# Substitutions in a minibinder against a DUF4189 protein

## The starting design and how it sits

The starting design is an 87-residue minibinder set against a DUF4189 domain-containing protein from Pseudomonadota. Nothing here has been measured: the structures and all effects on binding are computed predictions.

Target sequence: MKFISILNILPLLYCLSMSAHAEGNCPSGYYPIGGAATAACAPIPGGGSGYGQPTAQDLPAPVWEDRWGAIAFDGPKGILGAADGRRSEQAAKSAALIDCYAKGGGVCQSELIYRNGCAAFTIGDRNYYRGSSAILHQAVAEGLKLCNEKDKNCETYYSACSLPIRIR

Starting binder sequence: NKYGYSIEEIRLLIQRELRKIPKYRPENVPFFPEFKDTDGDGYYDIVDVYVPSYIRDENGNRVPDYEDVRVYRFRITKDGLELIEEQ

Modelled complex:
């Protein structure tokens, strides 16, 4: 009776403790992406050359700068403006609005703002849908999934990444 | 909006208000409005106006600097636009 109760509690506590944490540093050869709610690590493209160096443990953890992206849209005209790789939320929003108006938008509005990750903008017959992920093809898949659940003739209209930049 | 301004009229009003700001000359620098209905009545009541600064490129041409953008928030009123916030 006592041992059965203890065994049942231990697996639950173990699972809870193991689920606590991924907020923080990424392993060597990876960089952090997403926000606190979507925090993840992605491989450094072509930049994994630091792996295997004998001084990696002696160096401070990598330092990353945030990078922002944004999407602006004129719904009636179907005109999309976008920006990625910007240093602030406001810079991303303004660049996306500028791009939307430069393409002939009449009333452009900010529709999506993202940081340190990838996003997709998917259009169906009735509405538009947004996906986000650490990895571009997953952001695209999320947008299509949401669209296909609620809409028809779903098409990815735009997708991009604004990944953080390693500065150390 | 509930005062009957067209989008074109609001753009003219924006230009007039931006001329009052000494740091920018809107006649030579583009501005990009974002219209908002913050009280949910179906009419735009706020316009946020994004105004990038410019820098000169290697050929002397003025180009926007997207890293240095000011935002001016105007309330749409029966008497025109009222500046309520600058960022």
């Amino acid at each position: 009776m006592k041992f059965i109760s203890i065994l049942n509690i231990l697996p639950l506590l173990y699972c809870l403790s193991m689920s606590a944490h991924a907020e923080g540093n990424c392993p060597s050869g990876y960089y952090p992406i997403g926000g606190a709610a979507t925090a993840a690590c992605a491989p450094i493209p072509g930049g994994g050359s630091g792996y295997g160096q004998p001084t990696a443990q002696d160096l401070p953890a990598p330092v990353w700068e945030d990078r922002w992206g944004a999407i602006a849209f004129d719904g009636p005209k179907g005109i999309l403006g976008a920006a990625d790789g910007r240093r602030s939320e406001q810079a991303a929003k303004s660049a996306a609005l500028i791009d939307c108006y430069a393409k002939g938008g009449g009333v452009c509005q900010s529709e999506l703002i993202y940081r340190n990750g990838c996003a997709a903008f998917t259009i169906g017959d009735r509405n538009y849908y947004r996906g986000s992920s650490a990895i571009l093809h997953q952001a695209v898949a999320e947008g299509l999934k949401l669209c296909n659940e609620k809409d028809k003739n779903c098409e990815t209209y735009y997708s991009a990444c604004s990944l953080p930049i390693r500065i150390r | 909006n509930k005062y009957g301004y067209s989008i074109e009229e609001i753009r003219l009003l924006i230009q007039r208000e931006l001329r009052k700001i000494p740091k920018y000359r809107p006649e030579n620098v583009p501005f990009f409005p974002e219209f908002k209905d913050t009280d949910g009545d179906g009419y735009y009541d706020i316009v946020d106006v994004y105004v990038p600064s410019y820098i000169r490129d290697e050929n002397g041409n003025r180009v926007p600097d997207y890293e240095d953008v000011r935002v001016y928030r105007f309330r749409i009123t029966k008497d025109g636009l009222e500046l309520i916030e600058e960022q």

The binder's first strand runs alongside a target strand, where binder E34 hydrogen bonds to target S110 and the backbone of binder F35 to target Q109. Binder F32, P33, Y50, Y66, V69 and V71 cover a target helix that presents Q90, K93, S94, L97, I98 and Y101. Binder I7 and Y44 rest against V107 in a target loop, and binder K36 lies near target K93.

## Y50K

Relative to the running best, here the starting design, Y50K is predicted to make a poorer binder. Y50, in the binder's second strand, hydrogen bonds to target K93 and lies against K93, S94 and L97. With lysine, no reliable pose emerges. The likely costs are the loss of a broad ring and a new positive charge beside target K93.

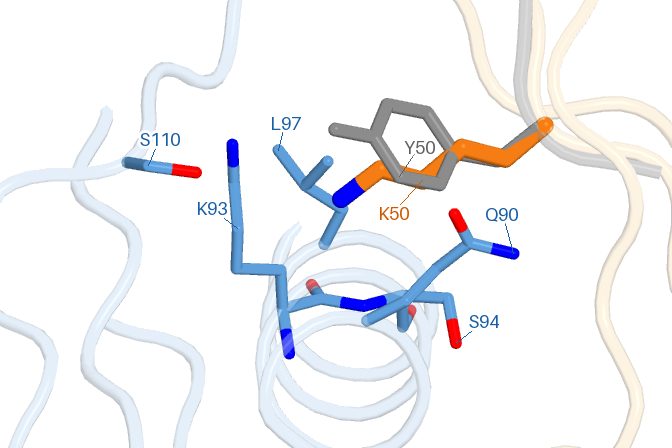
Y50K laid onto the earlier pose, with the old side chain gray, the new one orange, and target Q90, K93, S94, L97 and S110 blue. Only one of the repeated predictions is pictured each time, with dashes for its possible hydrogen bonds; the text goes by what most predictions agree on, which may be fewer bonds.

## P33L

P33L against the running best gives a worse prediction. In the binder's first strand, P33 nestles against target Y101 and hydrogen bonds to it through the backbone. The leucine variant cannot be placed with confidence, suggesting that the compact proline ring both fits the tyrosine and holds the backbone in position.

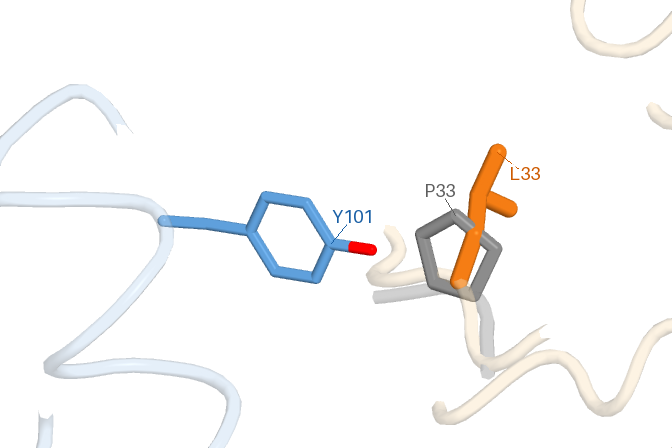
P33L laid onto the earlier pose, beside target Y101.

## P30E

Predicted binding improves after P30E. Neither proline nor glutamate keeps a contact with the target from this binder loop, so the contacts do not explain the gain. P30E is carried forward.

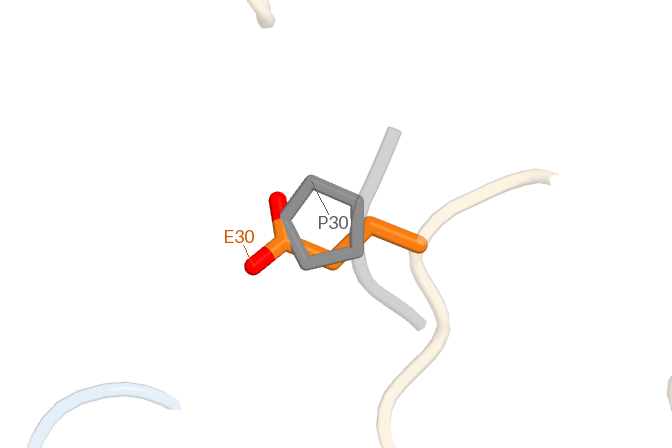
P30E, with no target residue near enough to draw.

## R11N

Compared with the running best, R11N is expected to weaken binding. R11, in the binder's first helix, only grazes target Y101 and G106, and asparagine makes no lasting contact. The loss may reflect that shorter reach, or asparagine's weaker tendency to form a helix.

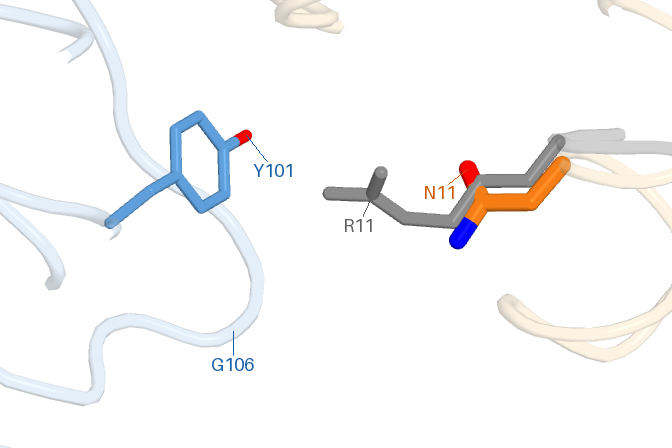
R11N near target Y101 and G106.

## I7R

For I7R versus the running best, the prediction is far worse. I7 extends from the binder's first helix to meet target V107, a pairing of two branched hydrocarbon side chains. Arginine leaves the pose uncertain, probably because a long, charged group suits this nonpolar spot poorly.

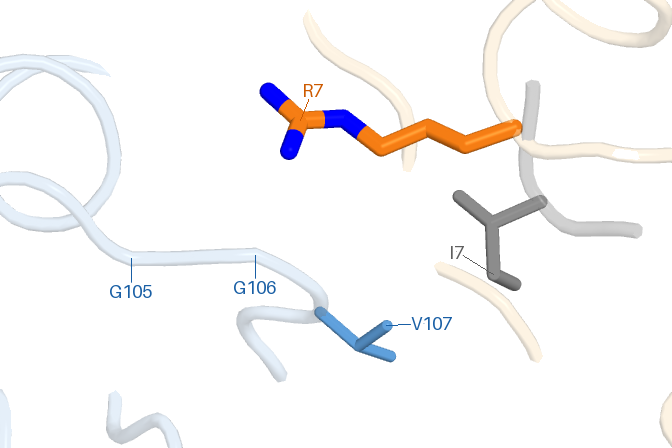
I7R near target G105, G106 and V107.

## F35Q

Modelled binding deteriorates after F35Q. In the running best, binder F35 leans on target V107 and forms a backbone hydrogen bond to target Q109. Glutamine keeps the bond but loses the V107 contact, while binder Y44 gains packing against target Q109. That trade apparently does not make up for the ring.

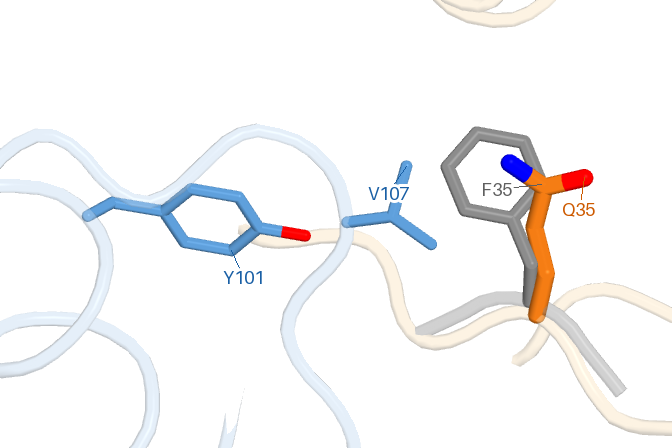
F35Q near target Y101 and V107.

## P33L with P30E present

Relative to the running best, which now carries P30E, P33L is predicted to make a far poorer binder. Proline's packing and backbone bond with target Y101 again give way to an uncertain pose, supporting the idea that its shape matters more than nonpolar character alone.

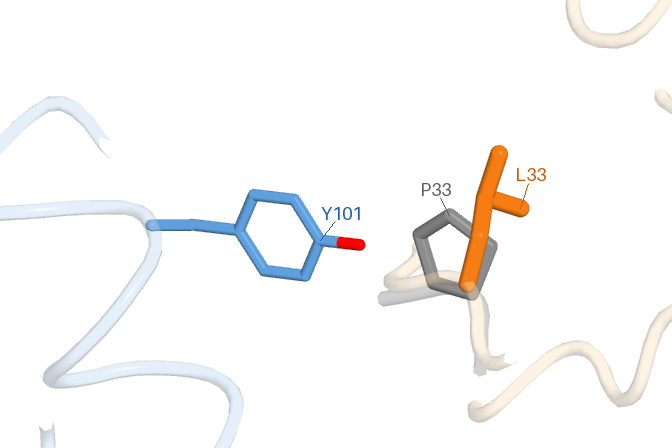
P33L beside target Y101.

## V71D

Set against the running best, V71D comes out far worse in the prediction. V71, in the binder's fifth strand, rests on target Q90, and the variant finds no convincing pose. Although glutamine is polar, its stem offers a surface for nonpolar packing. Aspartate is costly to shield from water and less suited to a strand, and either could contribute.

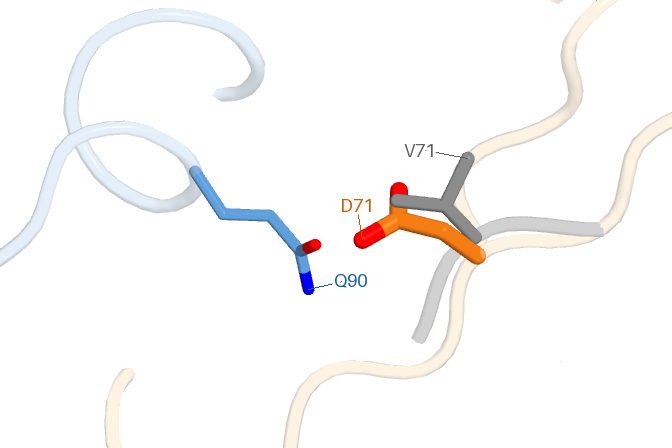
V71D laid onto the earlier pose, beside target Q90.

## F32Q

Computed binding improves after F32Q. In the binder's first strand, phenylalanine touches target I98 and Y101, whereas glutamine lies against L97 and I98. Elsewhere, binder E67 gains a hydrogen bond to the backbone of target R87, binder V69 packs against target Q90, and binder K36 is no longer close to the like charge of target K93. The slimmer side chain may let the whole binder settle more comfortably. F32Q joins P30E in the running best.

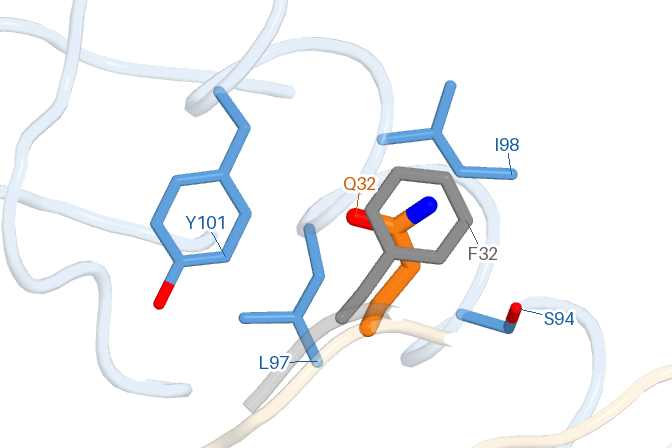
F32Q near target S94, L97, I98 and Y101.

## I46V

Relative to the running best, I46V gives a binder predicted to be about equivalent. Neither side chain engages the target from the binder's second strand, and both are branched, nonpolar residues suited to strands. I46 stays.

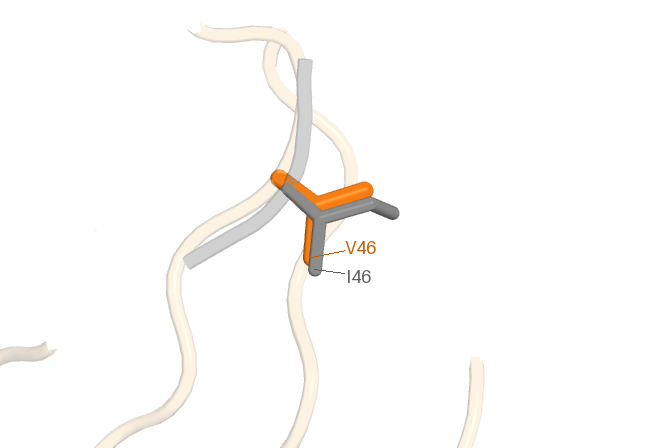
I46V, with no target residue in drawing range.

## Q15R

Q15R and the running best come out about level in predicted binding. This position in the binder's first helix has no persistent target contact before or after, so the added charge seems to find no partner there. Q15 stays.

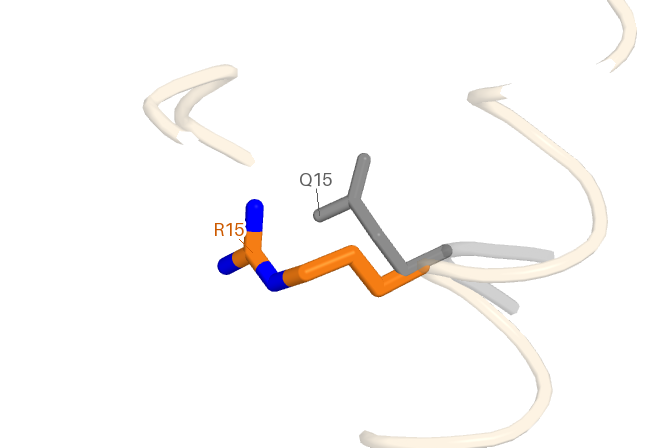
Q15R, with no target residue close enough to show.

## E67L

Predicted binding deteriorates sharply after E67L. From a binder loop, E67 forms a salt bridge with target R86, hydrogen bonds to the backbone of target R87 and packs against that residue. A leucine side chain can supply neither polar interaction, which probably explains why the variant has no dependable pose.

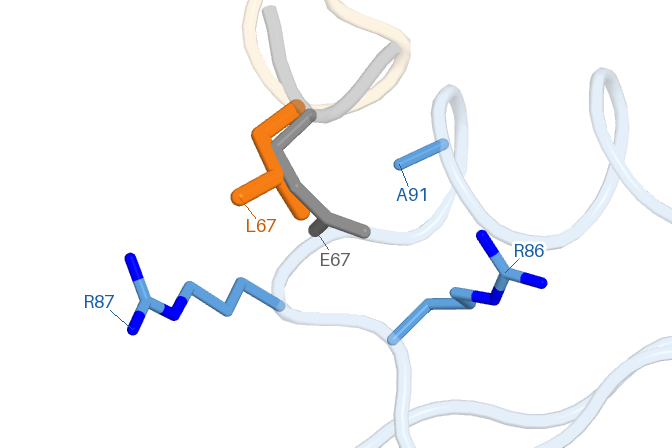
E67L laid onto the earlier pose, near target R86, R87 and A91.

## F35E

Compared with the running best, F35E is expected to make a much poorer binder. Phenylalanine covers target V107 while its backbone bonds to target Q109, but with glutamate the binder's placement becomes uncertain. Taken with F35Q, this suggests that losing the nonpolar cover is costly and that a negative charge may add to the cost.

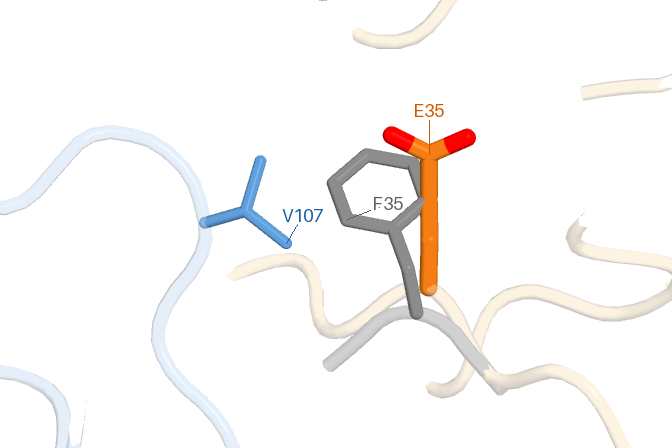
F35E laid onto the earlier pose, beside target V107.

## L12D

For L12D versus the running best, the prediction is better. Neither residue holds a contact with the target from this position in the binder's first helix. Binder E34 gains packing against target L97, but the contacts do not reveal how the substitution brings that about. L12D is carried forward with P30E and F32Q.

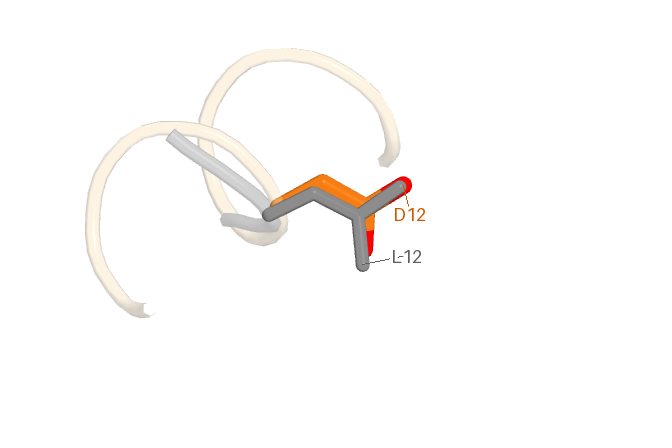
L12D, with no target residue near enough to draw.

## Q32F

Modelled binding falls steeply after Q32F. The restored ring touches target I98 and Y101 in place of L97 and I98, and binder K36 again approaches target K93. Binder E34 loses its packing with target Q109 and a hydrogen bond to target S110, while binder E67 loses its bond to the backbone of target R87. New hydrogen bonds, from binder Y44 to target Q109 and binder Y50 to target K93, apparently cannot compensate. The ring seems to disturb the fit well beyond its own neighbours.

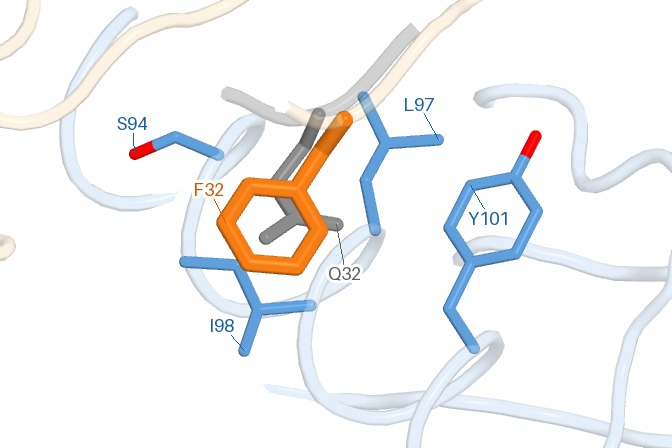
Q32F near target S94, L97, I98 and Y101.

## E67L with L12D present

Relative to the running best, now including L12D, E67L again makes a far poorer binder in the prediction. Without glutamate's salt bridge to target R86 and hydrogen bond to target R87, no trustworthy pose appears. L12D does not seem to lessen the need for this polar anchor.

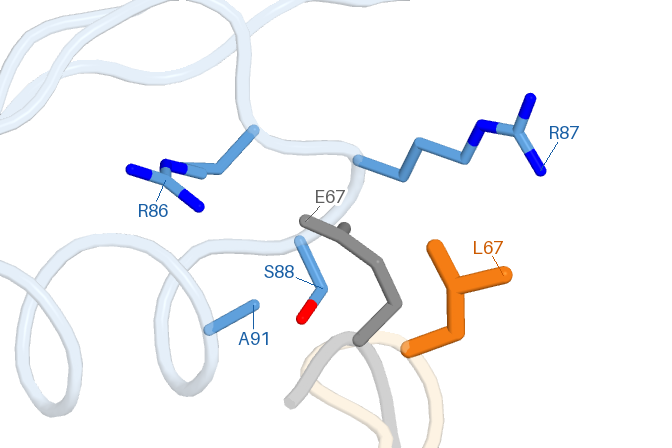
E67L near target R86, R87, S88 and A91.

## Q32T

Q32T against the running best yields about the same predicted binding. Threonine keeps the contacts with target L97 and I98 and adds Y101. Touching Y101 is therefore unlikely to be phenylalanine's problem, and its bulk or lack of polarity is the more plausible cause. Q32 stays.

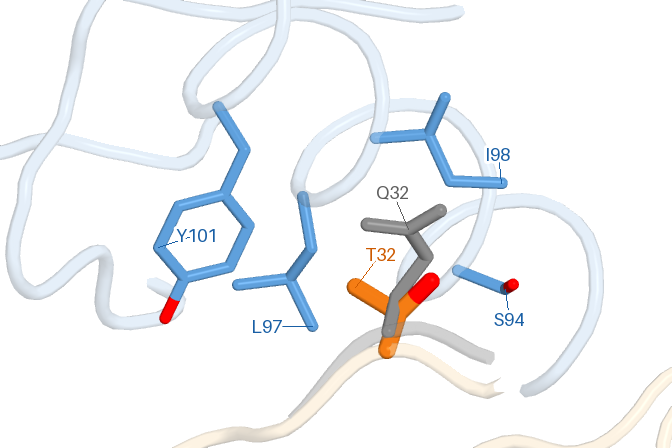
Q32T near target S94, L97, I98 and Y101.

## E67Q

Computed binding deteriorates greatly after E67Q. Glutamine preserves the packing and hydrogen bond with target R87 but loses the salt bridge to target R86. The pose shifts, and binder E34 no longer rests on target L97. Because glutamine and glutamate are nearly the same shape, this is the clearest sign that the negative charge itself matters.

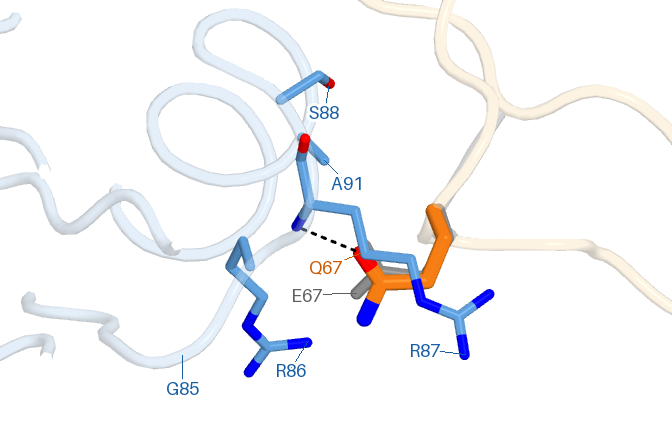
E67Q near target G85, R86, R87, S88 and A91.

## The final design

The overall best carries L12D, P30E and F32Q. It is predicted to bind far better than the starting design, and its interface is modelled with confidence. Of the three substituted residues, only Q32 is in steady contact with the target.

Final binder sequence: NKYGYSIEEIRDLIQRELRKIPKYRPENVEFQPEFKDTDGDGYYDIVDVYVPSYIRDENGNRVPDYEDVRVYRFRITKDGLELIEEQ

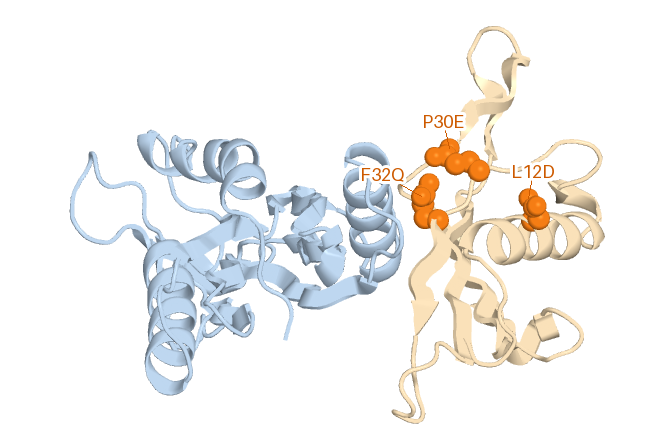
The final complex, with the target pale blue, the binder pale orange, and the side chains changed by L12D, P30E and F32Q as orange spheres.

## What this target wants from a binder

The predictions favor nonpolar cover for target V107, supplied by binder I7 and F35. Along the target helix, they favor proline at binder position 33 against Y101, tyrosine at 50 across K93, S94 and L97, and valine at 71 against Q90. Binder position 32 does best with a modest polar side chain, glutamine or threonine, on target L97 and I98. Binder position 67 calls for a negatively charged glutamate that reaches target R86 and R87. Binder E34, Y44, Y66, V69 and Q87 also contact the target in the final model, but no variant tests them.

The predictions argue against putting charge at binder packing positions 7, 35, 50 and 71, replacing P33 with leucine, placing a bulky ring at 32, or neutralizing E67. Glutamine at 35 and asparagine at the peripheral position 11 are also disfavored. Away from the interface, I46V and Q15R make little predicted difference, while acidic residues at binder positions 12 and 30 are favored for reasons the contacts leave open.